# A nanobody against the copper chaperone CopZ

The binder covers a patch of CopZ formed by two helices and the loop that follows the first of them. Small and hydrophobic side chains fill the middle of this patch, and charged ones line its edges.

Target sequence: MKQQFSIEGMSCNHCAARVEETVSALDGVQKVKVNLKKANGTVKFDETKVQSEKICQAINGLGYKAEVI

Starting nanobody: QVQLVESGGGLVQAGGSLRLSCAASGRTFSILATGWFRQAPGKEREFVAAIILKYDFPYYADSVKGRFTISRDNAKNTVYLQMNSLKPEDTAVYYCAAVDSPEFKISEEEYYKYWGQGTQVTVSS

In silico complex, binder last:
Amino acid sequence: MKQQFSIEGMSCNHCAARVEETVSALDGVQKVKVNLKKANGTVKFDETKVQSEKICQAINGLGYKAEVI
Amino acid sequence: QVQLVESGGGLVQAGGSLRLSCAASGRTFSILATGWFRQAPGKEREFVAAIILKYDFPYYADSVKGRFTISRDNAKNTVYLQMNSLKPEDTAVYYCAAVDSPEFKISEEEYYKYWGQGTQVTVSS
Repeated sequence: MKQQFSIEGMSCNHCAARVEETVSALDGVQKVKVNLKKANGTVKFDETKVQSEKICQAINGLGYKAEVI
Repeated sequence: QVQLVESGGGLVQAGGSLRLSCAASGRTFSILATGWFRQAPGKEREFVAAIILKYDFPYYADSVKGRFTISRDNAKNTVYLQMNSLKPEDTAVYYCAAVDSPEFKISEEEYYKYWGQGTQVTVSS
């Protein structure tokens, strides 16, 4: 499954790397690409292992604000 | 090489609290994440909690979320697991484990290279 997320609060490339590295560590996540300029990210994941809500919770736990779009 | 030593286990009544410690020694600069796993008699070892050290990012199994808190003290190379509101089903041997490879899954034990000896936690009703 592939899903796009809006991600507010990222101010630099280190923020994008932080999101990519953390989300990539979640079981079931296969690929993560964050676009700092557009304030979004695309995640490919196995929906039987992880849900979009858990991905949002992880990004929110880093201090950003994520929503499915 | 990395060595991990758990401490802080013991016997406690339901509703009580314990704090587990995981002290790391050796090449500790290589550790990217530290986690806790537990194994009850007759059950498979299961993920409890972990912390990605670089980002100070904690992650919890659903069964312990809100009751357990993982934290670290970099000066002591030690990760803590504060366990509150303990239940008899939390009874298990608790293992500390560490990841030194950048491509890992935080809740999957196969990615954890270093393991402690385990510490027994027993919660009586």

Every structure here is computed, and every statement about binding is inferred from those structures rather than measured. Residues are numbered sequentially along each chain, not by an antibody scheme. All replacements are in the binder, and each design is built on and compared with the reference, the best design up to that point.

## The charged edges

The first design combines Lys54Arg in CDR2 with Glu103Lys and Glu108Arg in CDR3. Binder Lys54 forms a salt bridge with target Glu21, Glu103 has no steady contact, and Glu108 lies against the like-charged target Asp27. Computed binding goes up, and this design becomes the reference with all three replacements. Arg108 forms a salt bridge with target Asp27, though it also sits near target Lys49. Arg54 only grazes target Glu21, and Lys103 makes no steady contact. Turning repulsion into attraction at 108 is the likeliest cause, but it is not tested alone.

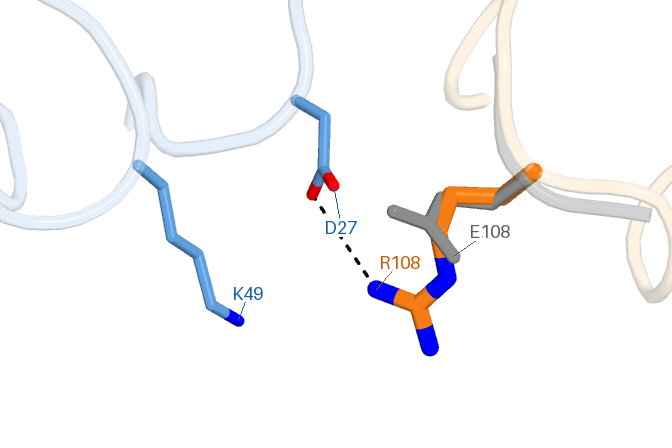
Glu108Arg beside target Asp27 and Lys49, with the old side chain in gray, the new one in orange and target residues in blue. Here and below, any dashes link polar atoms that lie close in one sampled model; the text follows the consensus of the predictions, so the two can differ.

## The aromatic rings on the helices

Next come Phe57Asp, Ser107Thr and Arg108Gly. Phe57 rests on target Thr22, Ala58 and Leu62, spanning both helices, while Ser107 brushes target Asp27 and Arg108 pairs with it. Predicted affinity is far lower, and the binder has no reliable placement. Putting a charge on a largely nonpolar patch and removing a salt bridge could each contribute.

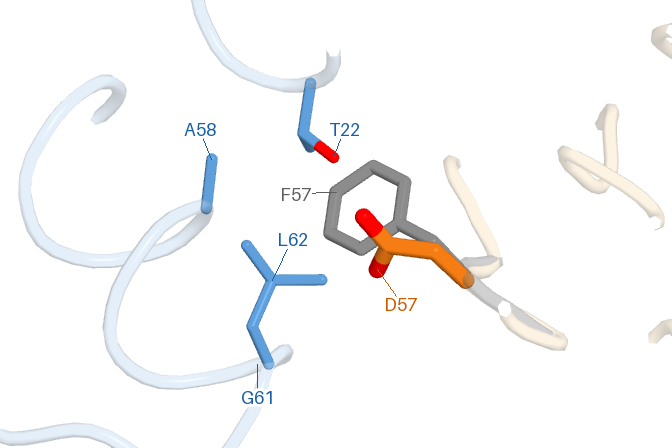
Phe57Asp laid onto the earlier design's pose, with target Thr22, Ala58, Gly61 and Leu62.

Phe104Trp, on its own, enlarges a CDR3 ring that lies on target Ala25. Computed binding goes down sharply. The tryptophan still lies on Ala25, so the contacts do not explain the loss.

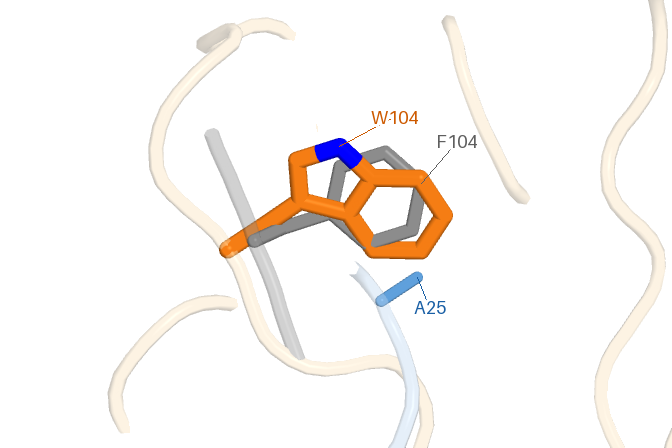
Phe104Trp next to target Ala25.

Phe57Ser exchanges the ring covering target Thr22, Ala58 and Leu62 for a small polar group. The result is a much lower predicted affinity. Ser57 hydrogen-bonds to target Glu21 and Thr22 but no longer packs against the second helix. Its neighbors shift too: binder Ile52 moves from target Thr22 to Glu21, and binder Tyr55 loses its hydrogen bond to Glu21 while gaining contact with target His14 and Ala17. The new hydrogen bonds apparently cannot make up for a ring buried across two helices.

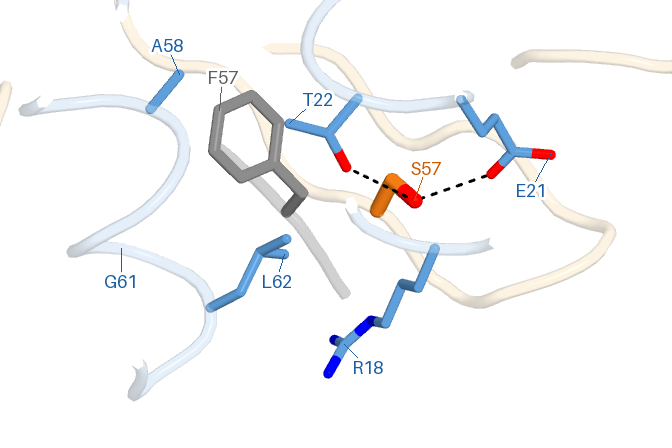
Phe57Ser with target Arg18, Glu21, Thr22, Ala58, Gly61 and Leu62.

## The first helix and its exit loop

Tyr55Lys, Ile106Phe and Arg108Leu are made together. Tyr55 leans on target Arg18 and Glu21 and hydrogen-bonds to the latter. Ile106 touches target Ala25 and shares a backbone hydrogen bond with it, and Arg108 pairs with target Asp27. Computed binding goes far down, with no dependable model of the complex. Lysine near target Arg18, extra bulk at 106 and the missing salt bridge are all possible causes.

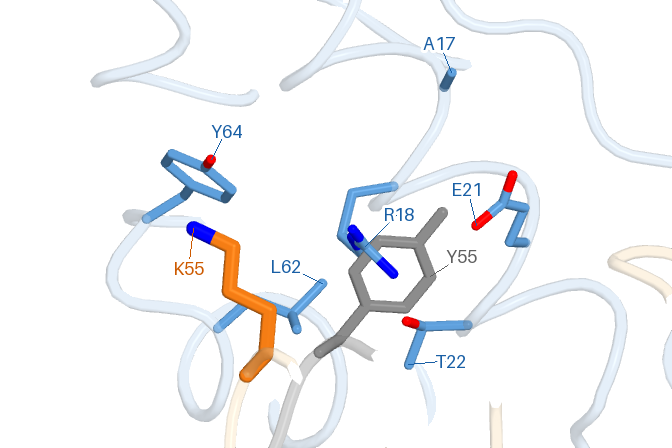
Tyr55Lys with target Ala17, Arg18, Glu21, Thr22, Leu62 and Tyr64.

Lys105His alters a CDR3 residue that lies along target Ala25 and Asp27 and hydrogen-bonds to the backbone of target Ser24 and Val29. Predicted affinity is far lower. His105 bonds to the backbone of target Ser24 and Leu26 and still touches Asp27, but it loses Val29 and Ala25. Backbone carbonyls at the end of a helix welcome a positive charge, and the shorter, mostly neutral histidine probably lacks both the charge and the reach of lysine.

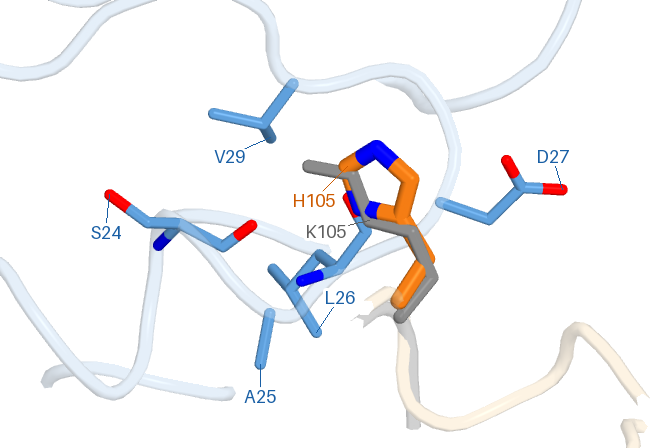
Lys105His with target Ser24, Ala25, Leu26, Asp27 and Val29.

Phe104Ile puts a branched aliphatic side chain in place of the ring on target Ala25. Computed binding goes down. Ile104 only skims target Ser24 and Ala25, which suggests that a broad, flat ring covers this shallow spot better.

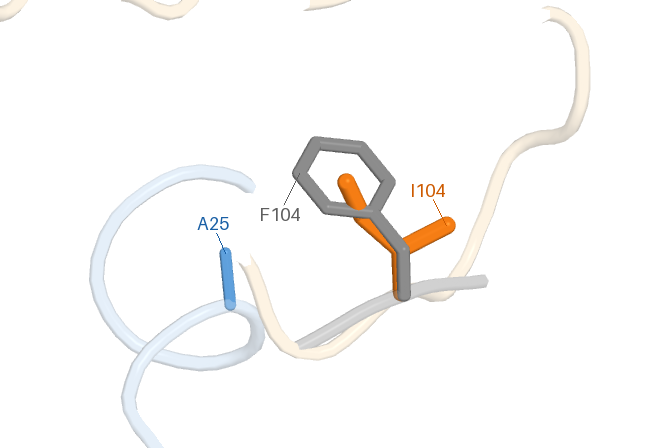
Phe104Ile next to target Ala25.

Another design joins Arg54Gly, Phe57Leu and Phe104Leu. Arg54 is in marginal contact with target Glu21, Phe57 covers target Thr22, Ala58 and Leu62, and Phe104 covers target Ala25. Predicted affinity comes out much lower, and the binder's position is left uncertain. Leucine keeps both ring positions hydrophobic but offers less surface. That may matter, though its effect cannot be separated from that of the glycine.

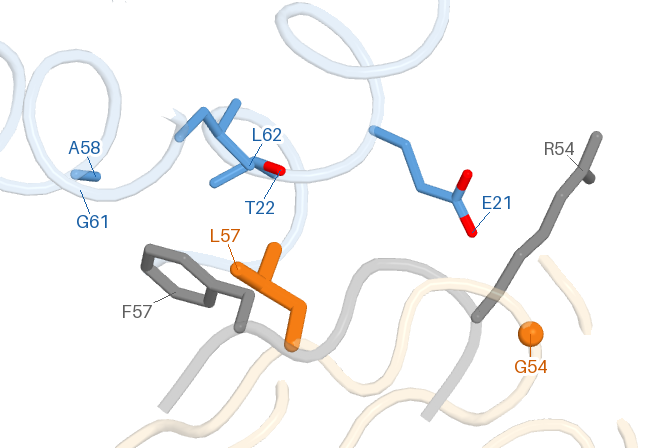
Phe57Leu and Arg54Gly with target Glu21, Thr22, Ala58, Gly61 and Leu62.

Ile106Ala trims a residue that meets target Ala25 through both its side chain and a backbone hydrogen bond. Computed binding goes up, and the reference now carries Ala106. The backbone bond survives, while the side-chain packing goes. Binder Tyr59 now touches target Ala25 and hydrogen-bonds to the backbone of target Thr22, and binder Phe57 extends to target Gly61, although a salt bridge between framework Asp62 and target Lys54 is lost. The smaller side chain seems to let CDR2 settle more closely onto the helices.

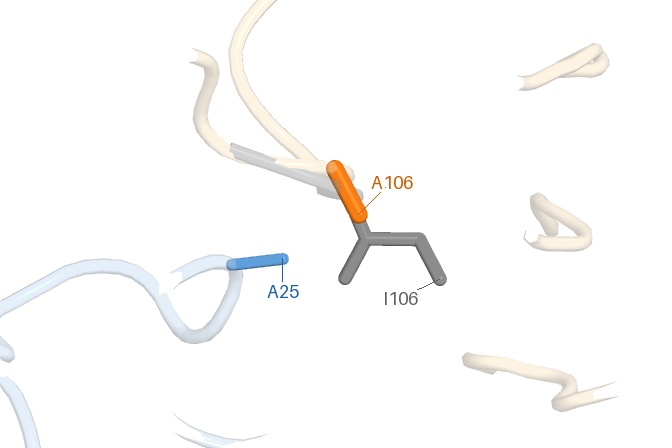
Ile106Ala next to target Ala25.

## CDR2 and its neighbors on the helical face

Arg54Ser, Phe57Asp and Phe104Tyr follow. In the current reference Arg54 forms a salt bridge with target Glu21, Phe57 lies on target Thr22, Ala58, Gly61 and Leu62, and Phe104 on target Ala25. Computed binding goes down steeply, and no trustworthy arrangement of the two proteins emerges. Losing the ring at 57 is a likely contributor, since Phe57Ser alone is costly, but the other replacements may add to it.

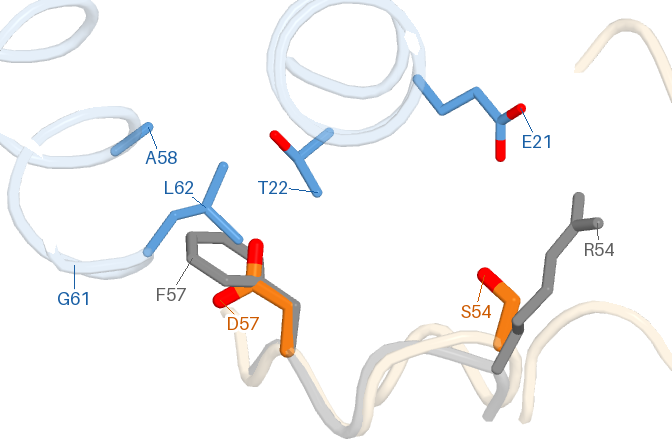
Phe57Asp and Arg54Ser laid onto the earlier design's pose, with target Glu21, Thr22, Ala58, Gly61 and Leu62.

Tyr55Phe and Phe104Tyr remove a hydroxyl from one ring and add one to another, alongside Ser107Leu. Tyr55 touches target Arg18 and hydrogen-bonds to target Glu21, Phe104 rests on target Ala25, and Ser107 just reaches target Asp27. Predicted affinity is far lower. Phe55 keeps its packing without the hydrogen bond, while Tyr104 stays on Ala25 and bonds to Glu21 instead. Leu107 has no steady contact. Binder Ile52 shifts from target Thr22 to Glu21, and binder Tyr59 leaves Ala25. Serving Glu21 from a different loop may disturb the fit, but no single replacement can be blamed.

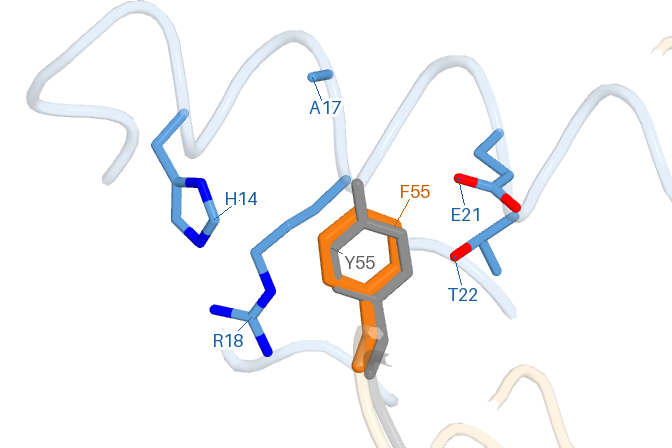
Tyr55Phe with target His14, Ala17, Arg18, Glu21 and Thr22.

Leu32Lys in CDR1 and Asp56Gly in CDR2 are combined with Phe104Trp. Neither Leu32 nor Asp56 touches the target steadily, and Phe104 lies on target Ala25. Predicted affinity is higher, so all three pass into the reference. Lys32 and Gly56 make no steady contacts either, and Trp104 stays on Ala25. Binder Tyr55 gains a hydrogen bond to target Thr22 and packing against target Leu62, while Ile52 draws back from Thr22 and Arg54 comes near the like-charged target Arg18. Glycine may let the CDR2 turn reposition Tyr55, though nothing isolates that effect. Phe104Trp alone is strongly unfavorable on an earlier reference, so its effect either depends on its surroundings or is outweighed here.

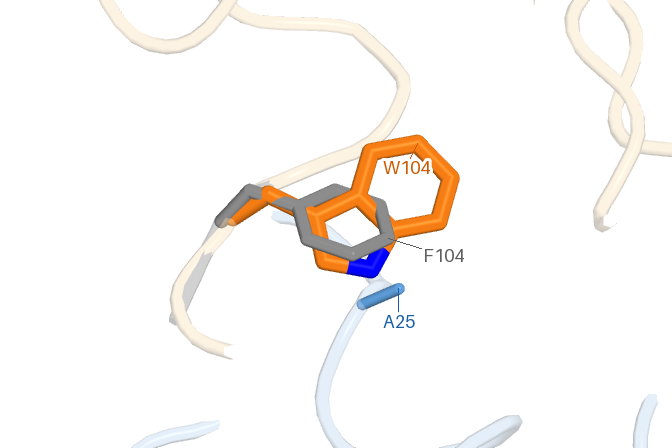
Phe104Trp next to target Ala25.

Ile52Val, Arg54Ser and Tyr59Lys all fall in CDR2. Ile52 has only a faint contact with target Thr22, and Arg54 pairs with target Glu21. Tyr59 covers target Ala25 and Leu26 and bonds to the backbone of Thr22. Computed binding goes a long way down, and the complex cannot be modelled with confidence. Lysine is a poor match for the nonpolar surface under Tyr59 and serine cannot form a salt bridge, so either could be responsible.

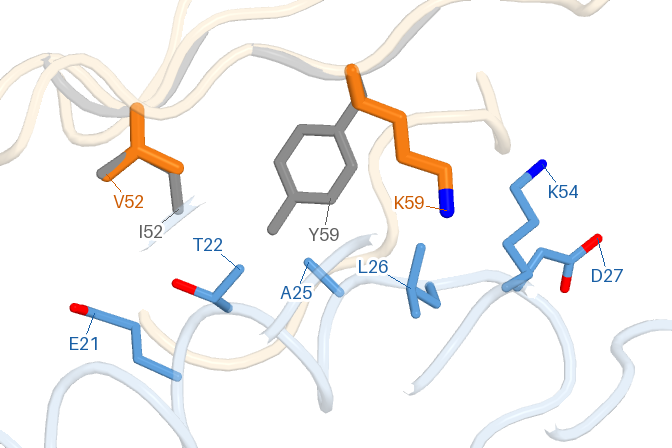
Tyr59Lys and Ile52Val laid onto the earlier design's pose, with target Glu21, Thr22, Ala25, Leu26, Asp27 and Lys54.

The next design carries Tyr55Glu, Ala106Leu and Arg108Tyr. Tyr55 now touches target Arg18, Glu21 and Leu62 and hydrogen-bonds to Glu21 and Thr22. Ala106 holds the backbone bond to target Ala25, and Arg108 the salt bridge to target Asp27. Predicted affinity is much lower, with no convincing binding position. Glutamate would face the like-charged Glu21, leucine restores bulk at 106, and tyrosine gives up the ion pair. Their shares of the loss are unknown.

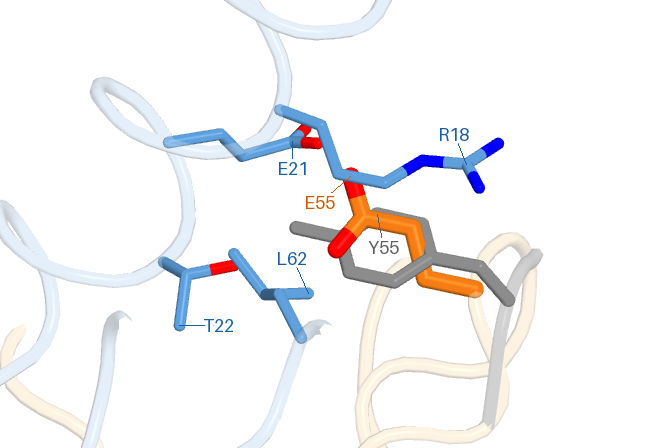
Tyr55Glu laid onto the earlier design's pose, with target Arg18, Glu21, Thr22 and Leu62.

## CDR3 beside the target loop

Trp104Leu, Lys105Gln and Ser107Arg change one short stretch. Trp104 covers target Ala25, Lys105 bonds to the backbone of target Ser24 and Val29, and Ser107 grazes target Asp27. Computed binding goes down heavily, leaving the binder without a well-defined place on the target. This fits the single replacements that remove the ring at 104 or the lysine at 105, although the role of Arg107 is unresolved.

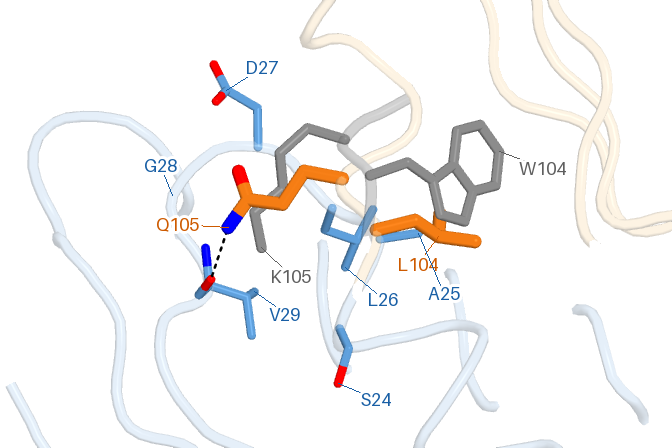
Lys105Gln and Trp104Leu with target Ser24, Ala25, Leu26, Asp27, Gly28 and Val29.

Glu109Ala removes a charge that has no steady contact with the target. Predicted affinity is essentially unchanged, and the reference keeps Glu109. Ala109 makes no steady contact either, so this side chain probably contributes little to the interface.

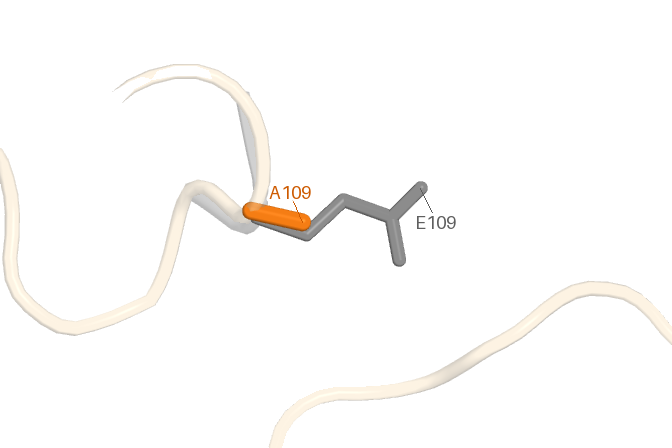
Glu109Ala, with no target residue close enough to be drawn.

## The interface as a whole

The best design carries Leu32Lys, Lys54Arg, Asp56Gly, Glu103Lys, Phe104Trp, Ile106Ala and Glu108Arg. Its predicted affinity is far higher than that of the starting nanobody, and its interface is modelled with confidence.

Final nanobody: QVQLVESGGGLVQAGGSLRLSCAASGRTFSIKATGWFRQAPGKEREFVAAIILRYGFPYYADSVKGRFTISRDNAKNTVYLQMNSLKPEDTAVYYCAAVDSPKWKASREEYYKYWGQGTQVTVSS

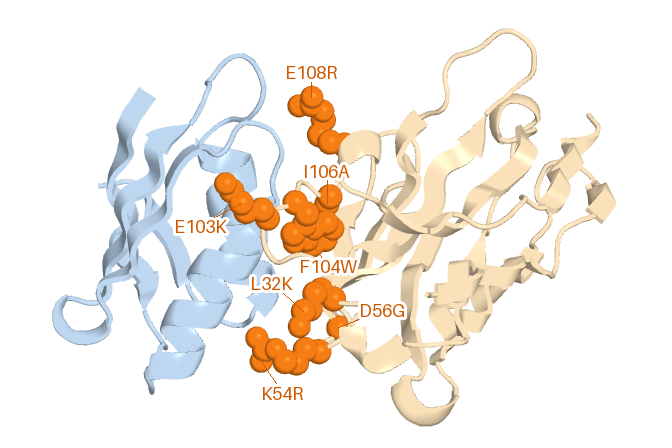
The whole final complex, with the target in pale blue, the binder in pale orange and the side chains that differ from the start as orange spheres.

On the helices, the predictions favor aromatic side chains from CDR2. Phe57 spans target Thr22, Ala58, Gly61 and Leu62. Tyr55 and Tyr59 add packing and hydrogen bonds around target Glu21 and Thr22, though neither is replaced on its own.

At the end of the first helix, they favor Lys105 reaching the target backbone, a small residue at 106 that keeps the backbone bond to target Ala25, and a ring at 104, where the choice between phenylalanine and tryptophan appears to depend on context. At the edges, the favored design sets Arg54 against target Glu21 and Arg108 against target Asp27, with evidence only from combined replacements.

The predictions argue against small or charged side chains at 57, aliphatic ones at 104, histidine at 105 and bulk at 106, and more tentatively against acidic residues facing target Glu21 or Asp27.